The target is the osmotically inducible protein OsmC from Paenibacillus.

Target sequence: MANQKLSLNTVWYGNAKGNGIIKSENFQTQIAIPVSKGGSGEGVEPKKLLMSSAAACYLMTLTYMLEQNRIPVLGLSMDTEGNTAPNGQLSITHRPHIVLKKSEATNQDVSMAETLMRNAEENCQIGQLLVKADVQITIEGHVSFEAE

Starting binder: DAERDRLFAELVDAAVAFAERHGEIRSIDFRMKRDGAVSVRIEWEEGGERREPKADSPDGMRELIEELRRQ

The predicted pose of the binder on its target:
């Protein structure tokens, strides 16, 4: 694949208290202006879409790196938080959680998983675009052994 | 940071060994924070109390490692 064109269709219904839909072949979401800005709040706001893109990119990057390093993952989940400072700077904190298969995992797998959680941010293209835009991104990792 | 990575690896070894000496492990949970703080939560299958040792600095982590090894 030399070039892949990504396309979205976006439609808006009504006035500022209305809503809209963004869609493509495999993605659809309702959008709205948040109540704090005079809208209906009946849909996702742009900032949450931005955070969602960052979260997806990070977690997919981490998944590839875990697989490449043959880490015996039982589960992978993440919470992502976004905050705006008084000076307007956006910050994002990813709290990934890696659960390792206790019967297969070694102590070295725990250490490697921690390293990969930190390194995944540097390899996340969307995250790096946000860093260039002066968004602060922090990783607070979480690794556990759990019985299967 | 090579020193941090080395200390964390020692912490994992110490924590797992400590947990194994005190019972059959249900889970061990390592949490790392932005400021270099770490905590370890250990839960045992039966009769064990949950333990959550933590450290807020490299020196604190070295002390935690030594304490876990003593117990």
């Amino acid at each position: 694949m030399a070039n892949q064109k990504l396309s979205l269709n976006t439609v808006w219904y009504g006035n500022a208290k209305g809503n809209g839909i963004i869609k493509s072949e495999n993605f659809q979401t309702q959008i709205a202006i948040p109540v704090s800005k005079g809208g209906s709040g009946e849909g996702v706001e742009p900032k949450k879409l931005l955070m969602s893109s960052a979260a997806a990119c990070y977690l997919m990057t981490l998944t590839y790196m875990l697989e490449q390093n043959r880490i015996p993952v039982l589960g992978l989940s993440m919470d992502t938080e976004g905050n705006t400072a008084p000076n307007g700077q956006l910050s994002i904190t990813h709290r990934p959680h890696i659960v390792l298969k206790k019967s297969e995992a070694t102590n070295q797998d725990v250490s490697m998983a921690e390293t990969l959680m930190r390194n995944a941010e540097e390899n996340c293209q969307i995250g790096q675009l946000l860093v260039k835009a002066d968004v602060q991104i922090t990783i607070e990792g979480h690794v556990s052994f759990e019985a299967e | 940071d090579a020193e941090r990575d080395r200390l964390f690896a020692e912490l994992v070894d110490a924590a797992v060994a400590f947990a194994e000496r005190h019972g059959e492990i249900r889970s061990i949970d390592f949490r790392m924070k932005r400021d270099g703080a770490v905590s370890v939560r250990i839960e045992w299958e039966e009769g064990g109390e949950r333990r959550e040792p933590k450290a807020d600095s490299p020196d604190g982590m070295r002390e935690l490692i030594e304490e876990l090894r003593r117990q």

Nothing here comes from a binding experiment: every structure and every effect is a computed prediction.

## Round 1: R26→K/M32→R

Both edits fall in the binder's first strand. R26 makes a backbone hydrogen bond with the target's A147, while M32 bonds to the backbone of the target's G141 and rests against that residue and E114.

Computed binding goes up, and the pair becomes part of the running best. K26 keeps the backbone bond. R32 gives up the G141 contacts but forms a salt bridge with E114, taking over from the binder's R4, although it also sits near the target's positive R118. The binder's F8 loses touch with target V110. The new salt bridge may help, but the two edits cannot be credited separately.

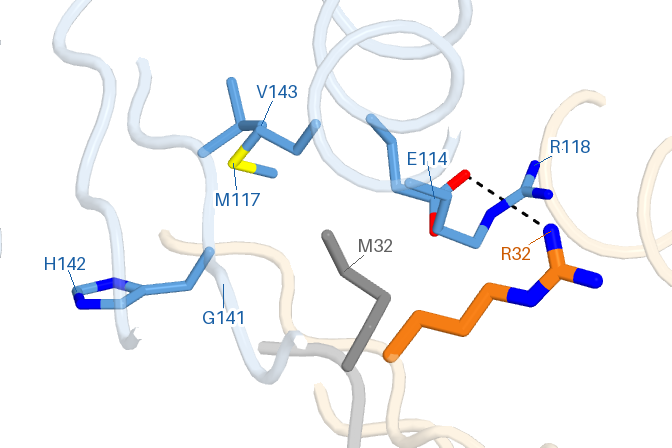
M32→R beside target E114, M117, R118, G141, H142 and V143, with the old side chain in gray, the new one in orange and target residues in blue. In every panel, a dashed line is a polar contact in that particular model; some don't hold up in repeat predictions, and the text doesn't count them.

## Round 2: R31→Q

The binder's R31, also in the first strand, lies against H142 on a target strand.

Glutamine here is predicted to be damaging, so R31 stays. Q31 still touches H142, and the contacts alone do not explain the drop. Arginine's greater reach or its charge may matter.

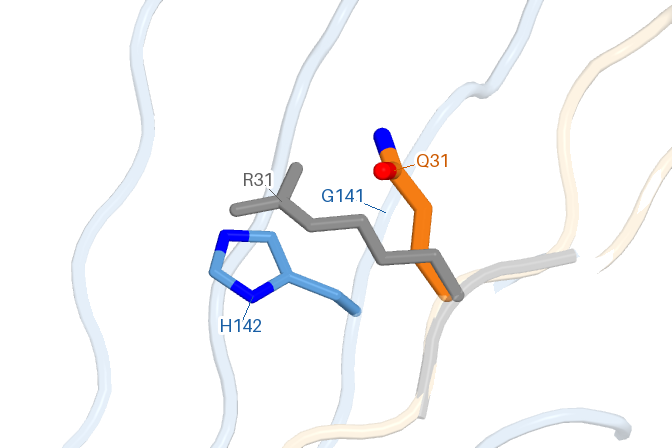
R31→Q with target G141 and H142.

## Round 3: I28→L

I28 sits midway along the same binder strand, where its backbone is hydrogen-bonded to the target's F145.

Computed binding falls sharply, and the variant has no reliable placement on the target. Leucine is the same size as isoleucine but branches farther from the backbone. Branching at the first side-chain carbon favors strands, so isoleucine may be holding this segment in shape for pairing.

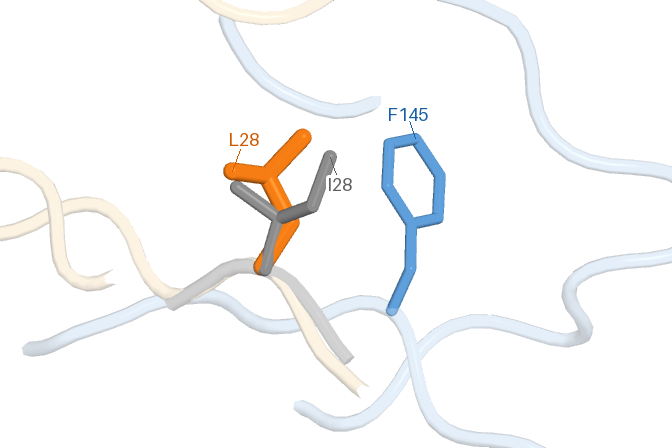
I28→L next to target F145.

## Round 4: S27→P

One step back along the strand, the binder's S27 only grazes the target's F145 and E146.

The edit is predicted to be severely damaging, leaving no well-defined complex. Proline lacks a backbone NH and restricts the chain's angles. It probably distorts the strand between binder residues 26 and 28, both of which bond to the target's backbone.

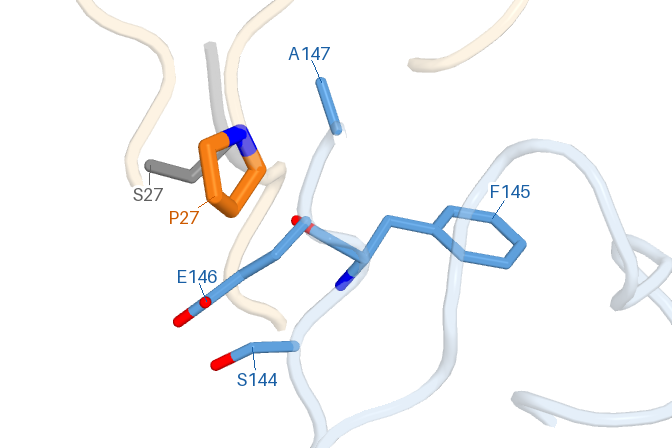
S27→P, laid onto the earlier design's pose, with target S144, F145, E146 and A147.

## Round 5: I25→F

I25 is in the binder loop leading into the first strand, and it leans on the target's K102.

Phenylalanine is predicted to be advantageous and joins the running best. F25 keeps the K102 contact and also reaches the target's A147. A broad, flat ring seems well suited to covering both the hydrocarbon stem of the lysine and the small alanine.

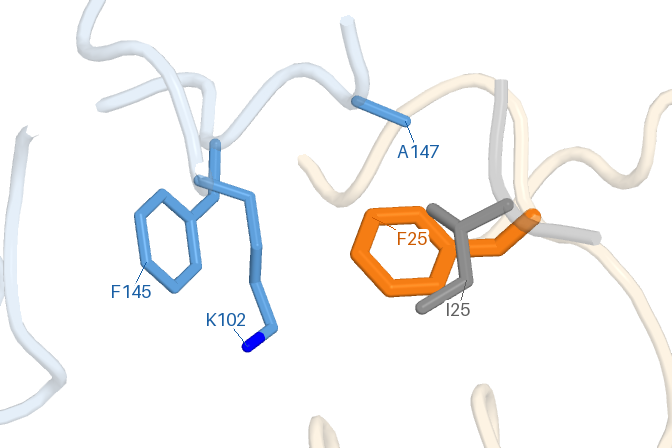
I25→F among target K102, F145 and A147.

## Round 6: F8→W

On the binder's first helix, F8 nestles against S111 and E114 of a target helix.

With tryptophan, computed binding goes down, and F8 is retained. W8 hydrogen-bonds to E114 but no longer covers S111. Elsewhere, binder D5 loses its salt bridge to target R118 and binder V16 leaves target N107, while new contacts form with the target's K102 and S144. The larger ring may nudge the helix out of position, costing more than the new bonds return.

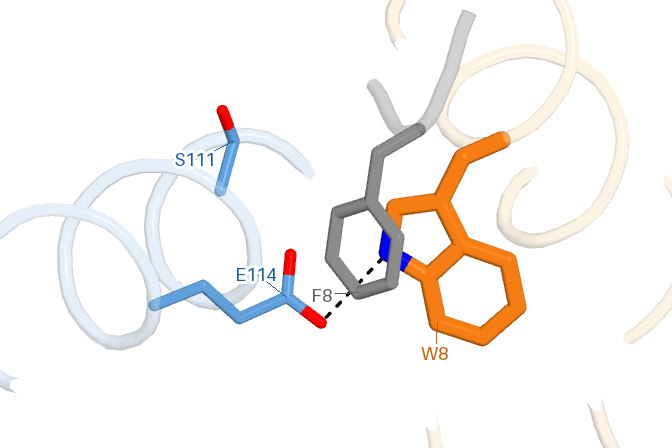
F8→W with target S111 and E114.

## Round 7: I28→N/R32→E

In the binder's strand, I28 pairs with the backbone of target F145. R32 forms its salt bridge with target E114, close to R118.

Together the edits are predicted to be highly damaging, and no dependable binding arrangement emerges. Asparagine is polar and a poor strand former, while glutamate could be repelled by E114 even if R118 attracts it. Either edit could be responsible, though position 28 has already proved sensitive.

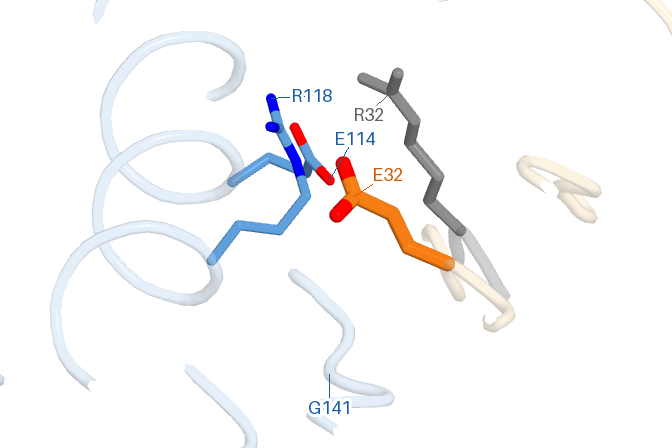
R32→E, superimposed on the earlier design's pose, with target E114, R118 and G141.

## Round 8: F25→L

The binder's loop residue F25 spans the target's K102 and A147.

Leucine sends computed binding steeply down. L25 makes only faint contact with either residue. Since both isoleucine and leucine do worse than phenylalanine, the site appears to reward the reach and flat face of a ring more than greasiness alone.

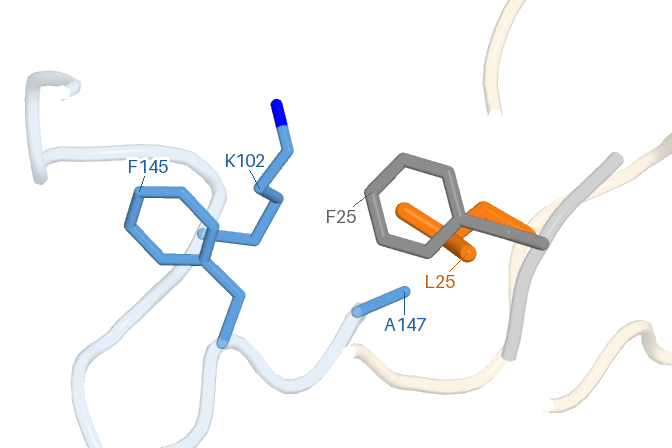
F25→L near target K102, F145 and A147.

## Round 9: E20→R/K26→L

E20, on the binder's first helix, makes a salt bridge with the target's K102. K26, at the start of the binder's strand, bonds to the backbone of target A147.

Computed binding drops heavily, and the binder's position becomes uncertain. Arginine at 20 would turn an attraction to K102 into a repulsion, which is a plausible cause, but this round cannot separate it from the leucine.

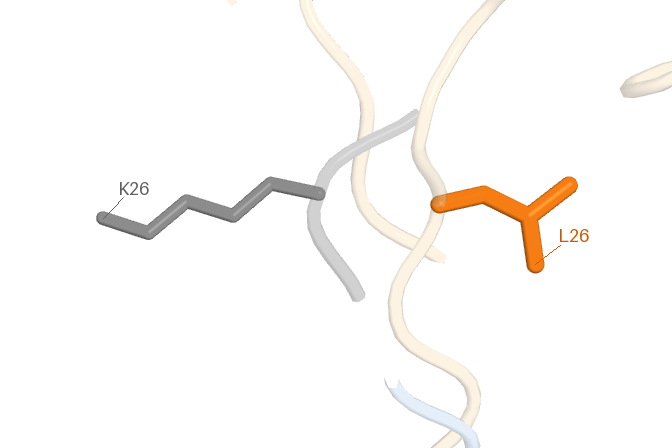
K26→L, laid onto the earlier design's pose, with no target residue close enough to draw.

## Round 10: R31→N/R32→Q

These neighboring binder arginines have different partners on the target: R31 touches H142, and R32 pairs with E114 near R118.

Replacing both is predicted to be damaging, and the running best is unchanged. N31 adds a hydrogen bond to H142, while Q32 stays against E114 without a salt bridge. The loss of positive charge may outweigh the new bond, though neither edit's share is known.

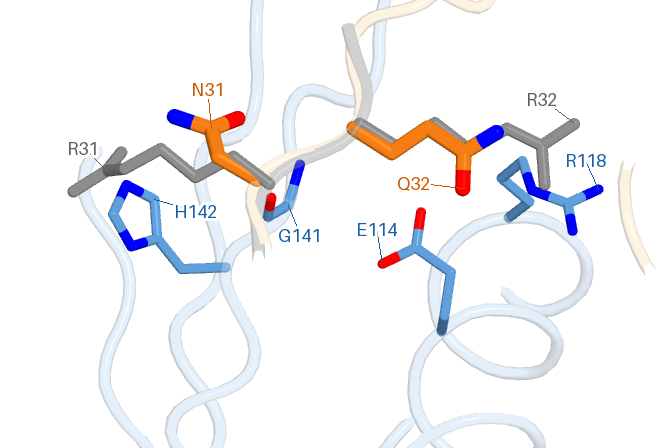
R31→N/R32→Q with target E114, R118, G141 and H142.

## Round 11: K26→L

The leucine from round 9 now appears alone. The binder's K26 meets the target through its backbone bond to A147.

Computed binding goes down, though less than in round 9, suggesting that E20→R added to that loss. L26 preserves the backbone bond, but the adjacent F25 slips off the target's A147. The effect may therefore be indirect, through the shape of the binder's loop.

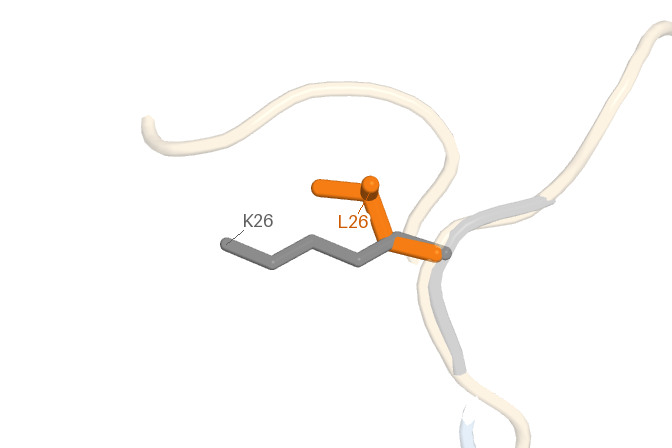
K26→L, with no target residue near enough to be shown.

## Round 12: F25→I/R31→K

Binder position 25, whose ring covers target K102 and A147, returns to its starting residue. R31, lying against target H142, becomes the other common positive residue.

The combination is predicted to be strongly damaging. I25 scarcely reaches its two partners, while K31 still contacts H142. Losing the ring probably accounts for part of the drop, given round 5, and lysine's own effect is unresolved.

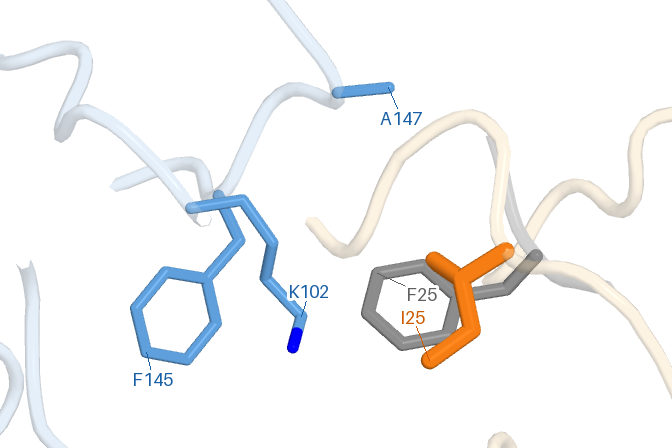
F25→I with target K102, F145 and A147.

## Round 13: F30→E

F30, in the binder's strand, presses its ring against the target's V110 and bonds through its backbone to the target's V143.

Computed binding plunges, and no convincing complex is found. Glutamate would replace a large hydrophobic group with a charge in a largely nonpolar spot, and stripping water from that charge is likely to be costly.

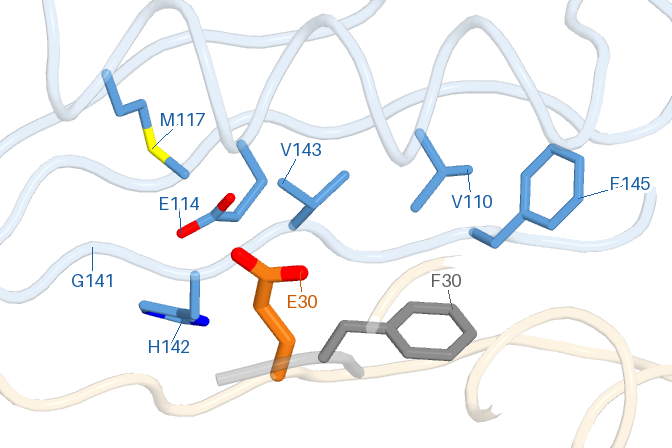
F30→E, placed on the earlier design's pose, with target V110, E114, M117, G141, H142, V143 and F145.

## Round 14: R4→Y

R4, near the start of the binder's first helix, has had no lasting target contact since round 1.

Tyrosine is predicted to be advantageous and is carried into the running best. Y4 lies against the target's R118, and aromatic rings often pair well with arginine. Along the binder's strand, S27 and D29 settle against target E146 and S144, and R32 gains a backbone bond to target G141. R32 also loses its salt bridge to E114, so that pairing appears dispensable. The gain may reflect both the new ring contact and a better-seated strand.

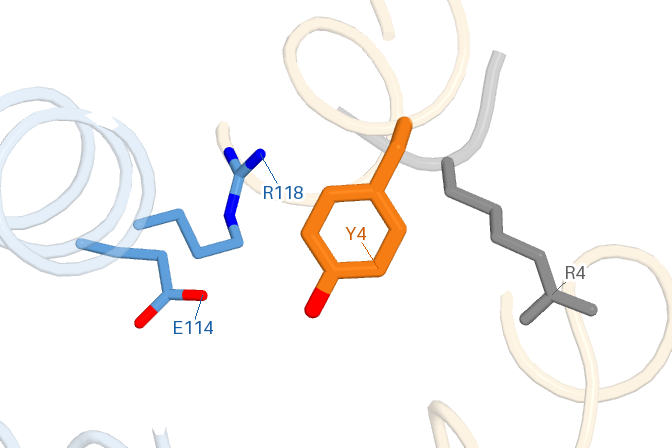
R4→Y beside target E114 and R118.

## Round 15: E52→D/E63→A

E52 lies in a binder loop and E63 in the binder's second helix. Neither has a consistent contact with the target.

The pair is predicted to be very damaging. The new residues also stay clear of the target, but binder F25 loses its contact with target A147. That hardly explains so large a drop, which may involve the binder's own fold.

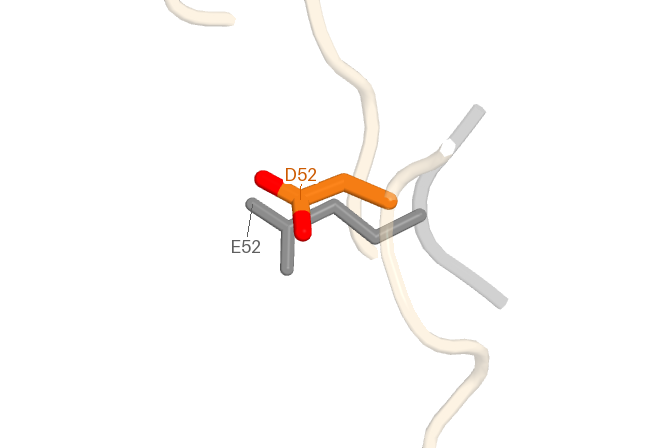
E52→D, with no target residue within drawing range.

## Round 16: P53→L

P53 is another binder loop residue without a regular partner on the target.

Computed binding declines, so the proline stays. L53 makes no lasting target contact either, and binder D29 stops resting on target S144. Proline may stiffen the loop and help support the strand, but the contacts give little evidence.

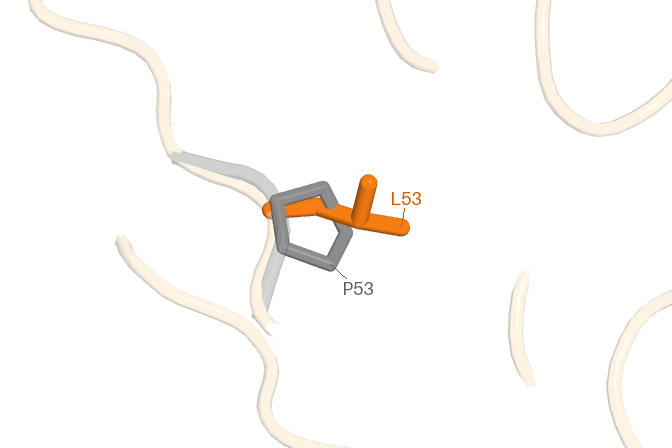
P53→L, with no target residue close enough to appear.

## What this target wants

The best design overall is the one from round 14, carrying R4→Y/I25→F/R26→K/M32→R. Its computed binding is far above that of the start, and its interface is predicted with confidence.

Final binder: DAEYDRLFAELVDAAVAFAERHGEFKSIDFRRKRDGAVSVRIEWEEGGERREPKADSPDGMRELIEELRRQ

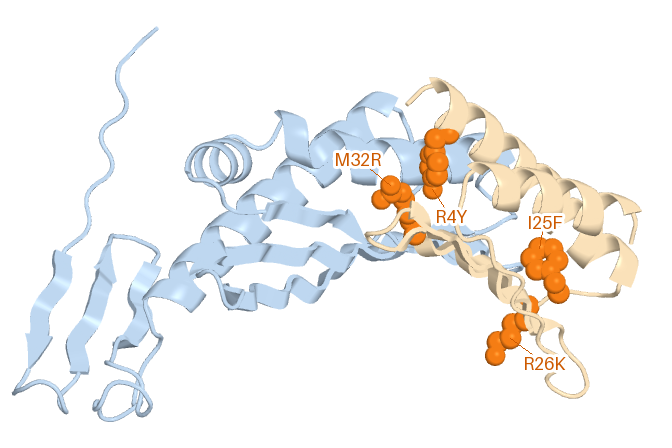
The whole final complex, with the target in pale blue, the binder in pale orange and the side chains that differ from the start as orange spheres.

The predictions favor a binder strand that pairs with the target's strand, with backbone bonds from binder positions 26, 28, 30 and 32 to target A147, F145, V143 and G141. Position 28 does best with isoleucine, and 30 with a hydrophobic ring against target V110. Lysine is preferred over leucine at 26, and arginine over glutamine at 31. Binder D29 hydrogen-bonds to target H142 and S144, and R34 to T138 and E140, though neither is varied.

Alongside the strand, the binder's first helix covers the target's helix. Tyrosine at 4 and the negative D5 meet target R118, phenylalanine at 8 fits against S111 and E114, and V12, D13 and V16 gather around N107. At the target's K102, the modelled interface uses a negative residue at binder position 20 and favors an aromatic ring at 25 that also reaches A147.

The predictions argue against proline at 27, leucine at 28, a negative charge at 30, smaller aliphatic residues at 25, tryptophan at 8 and probably a positive charge at 20. They also call for care away from the interface, where edits to residues with no steady target contact can still lower computed binding.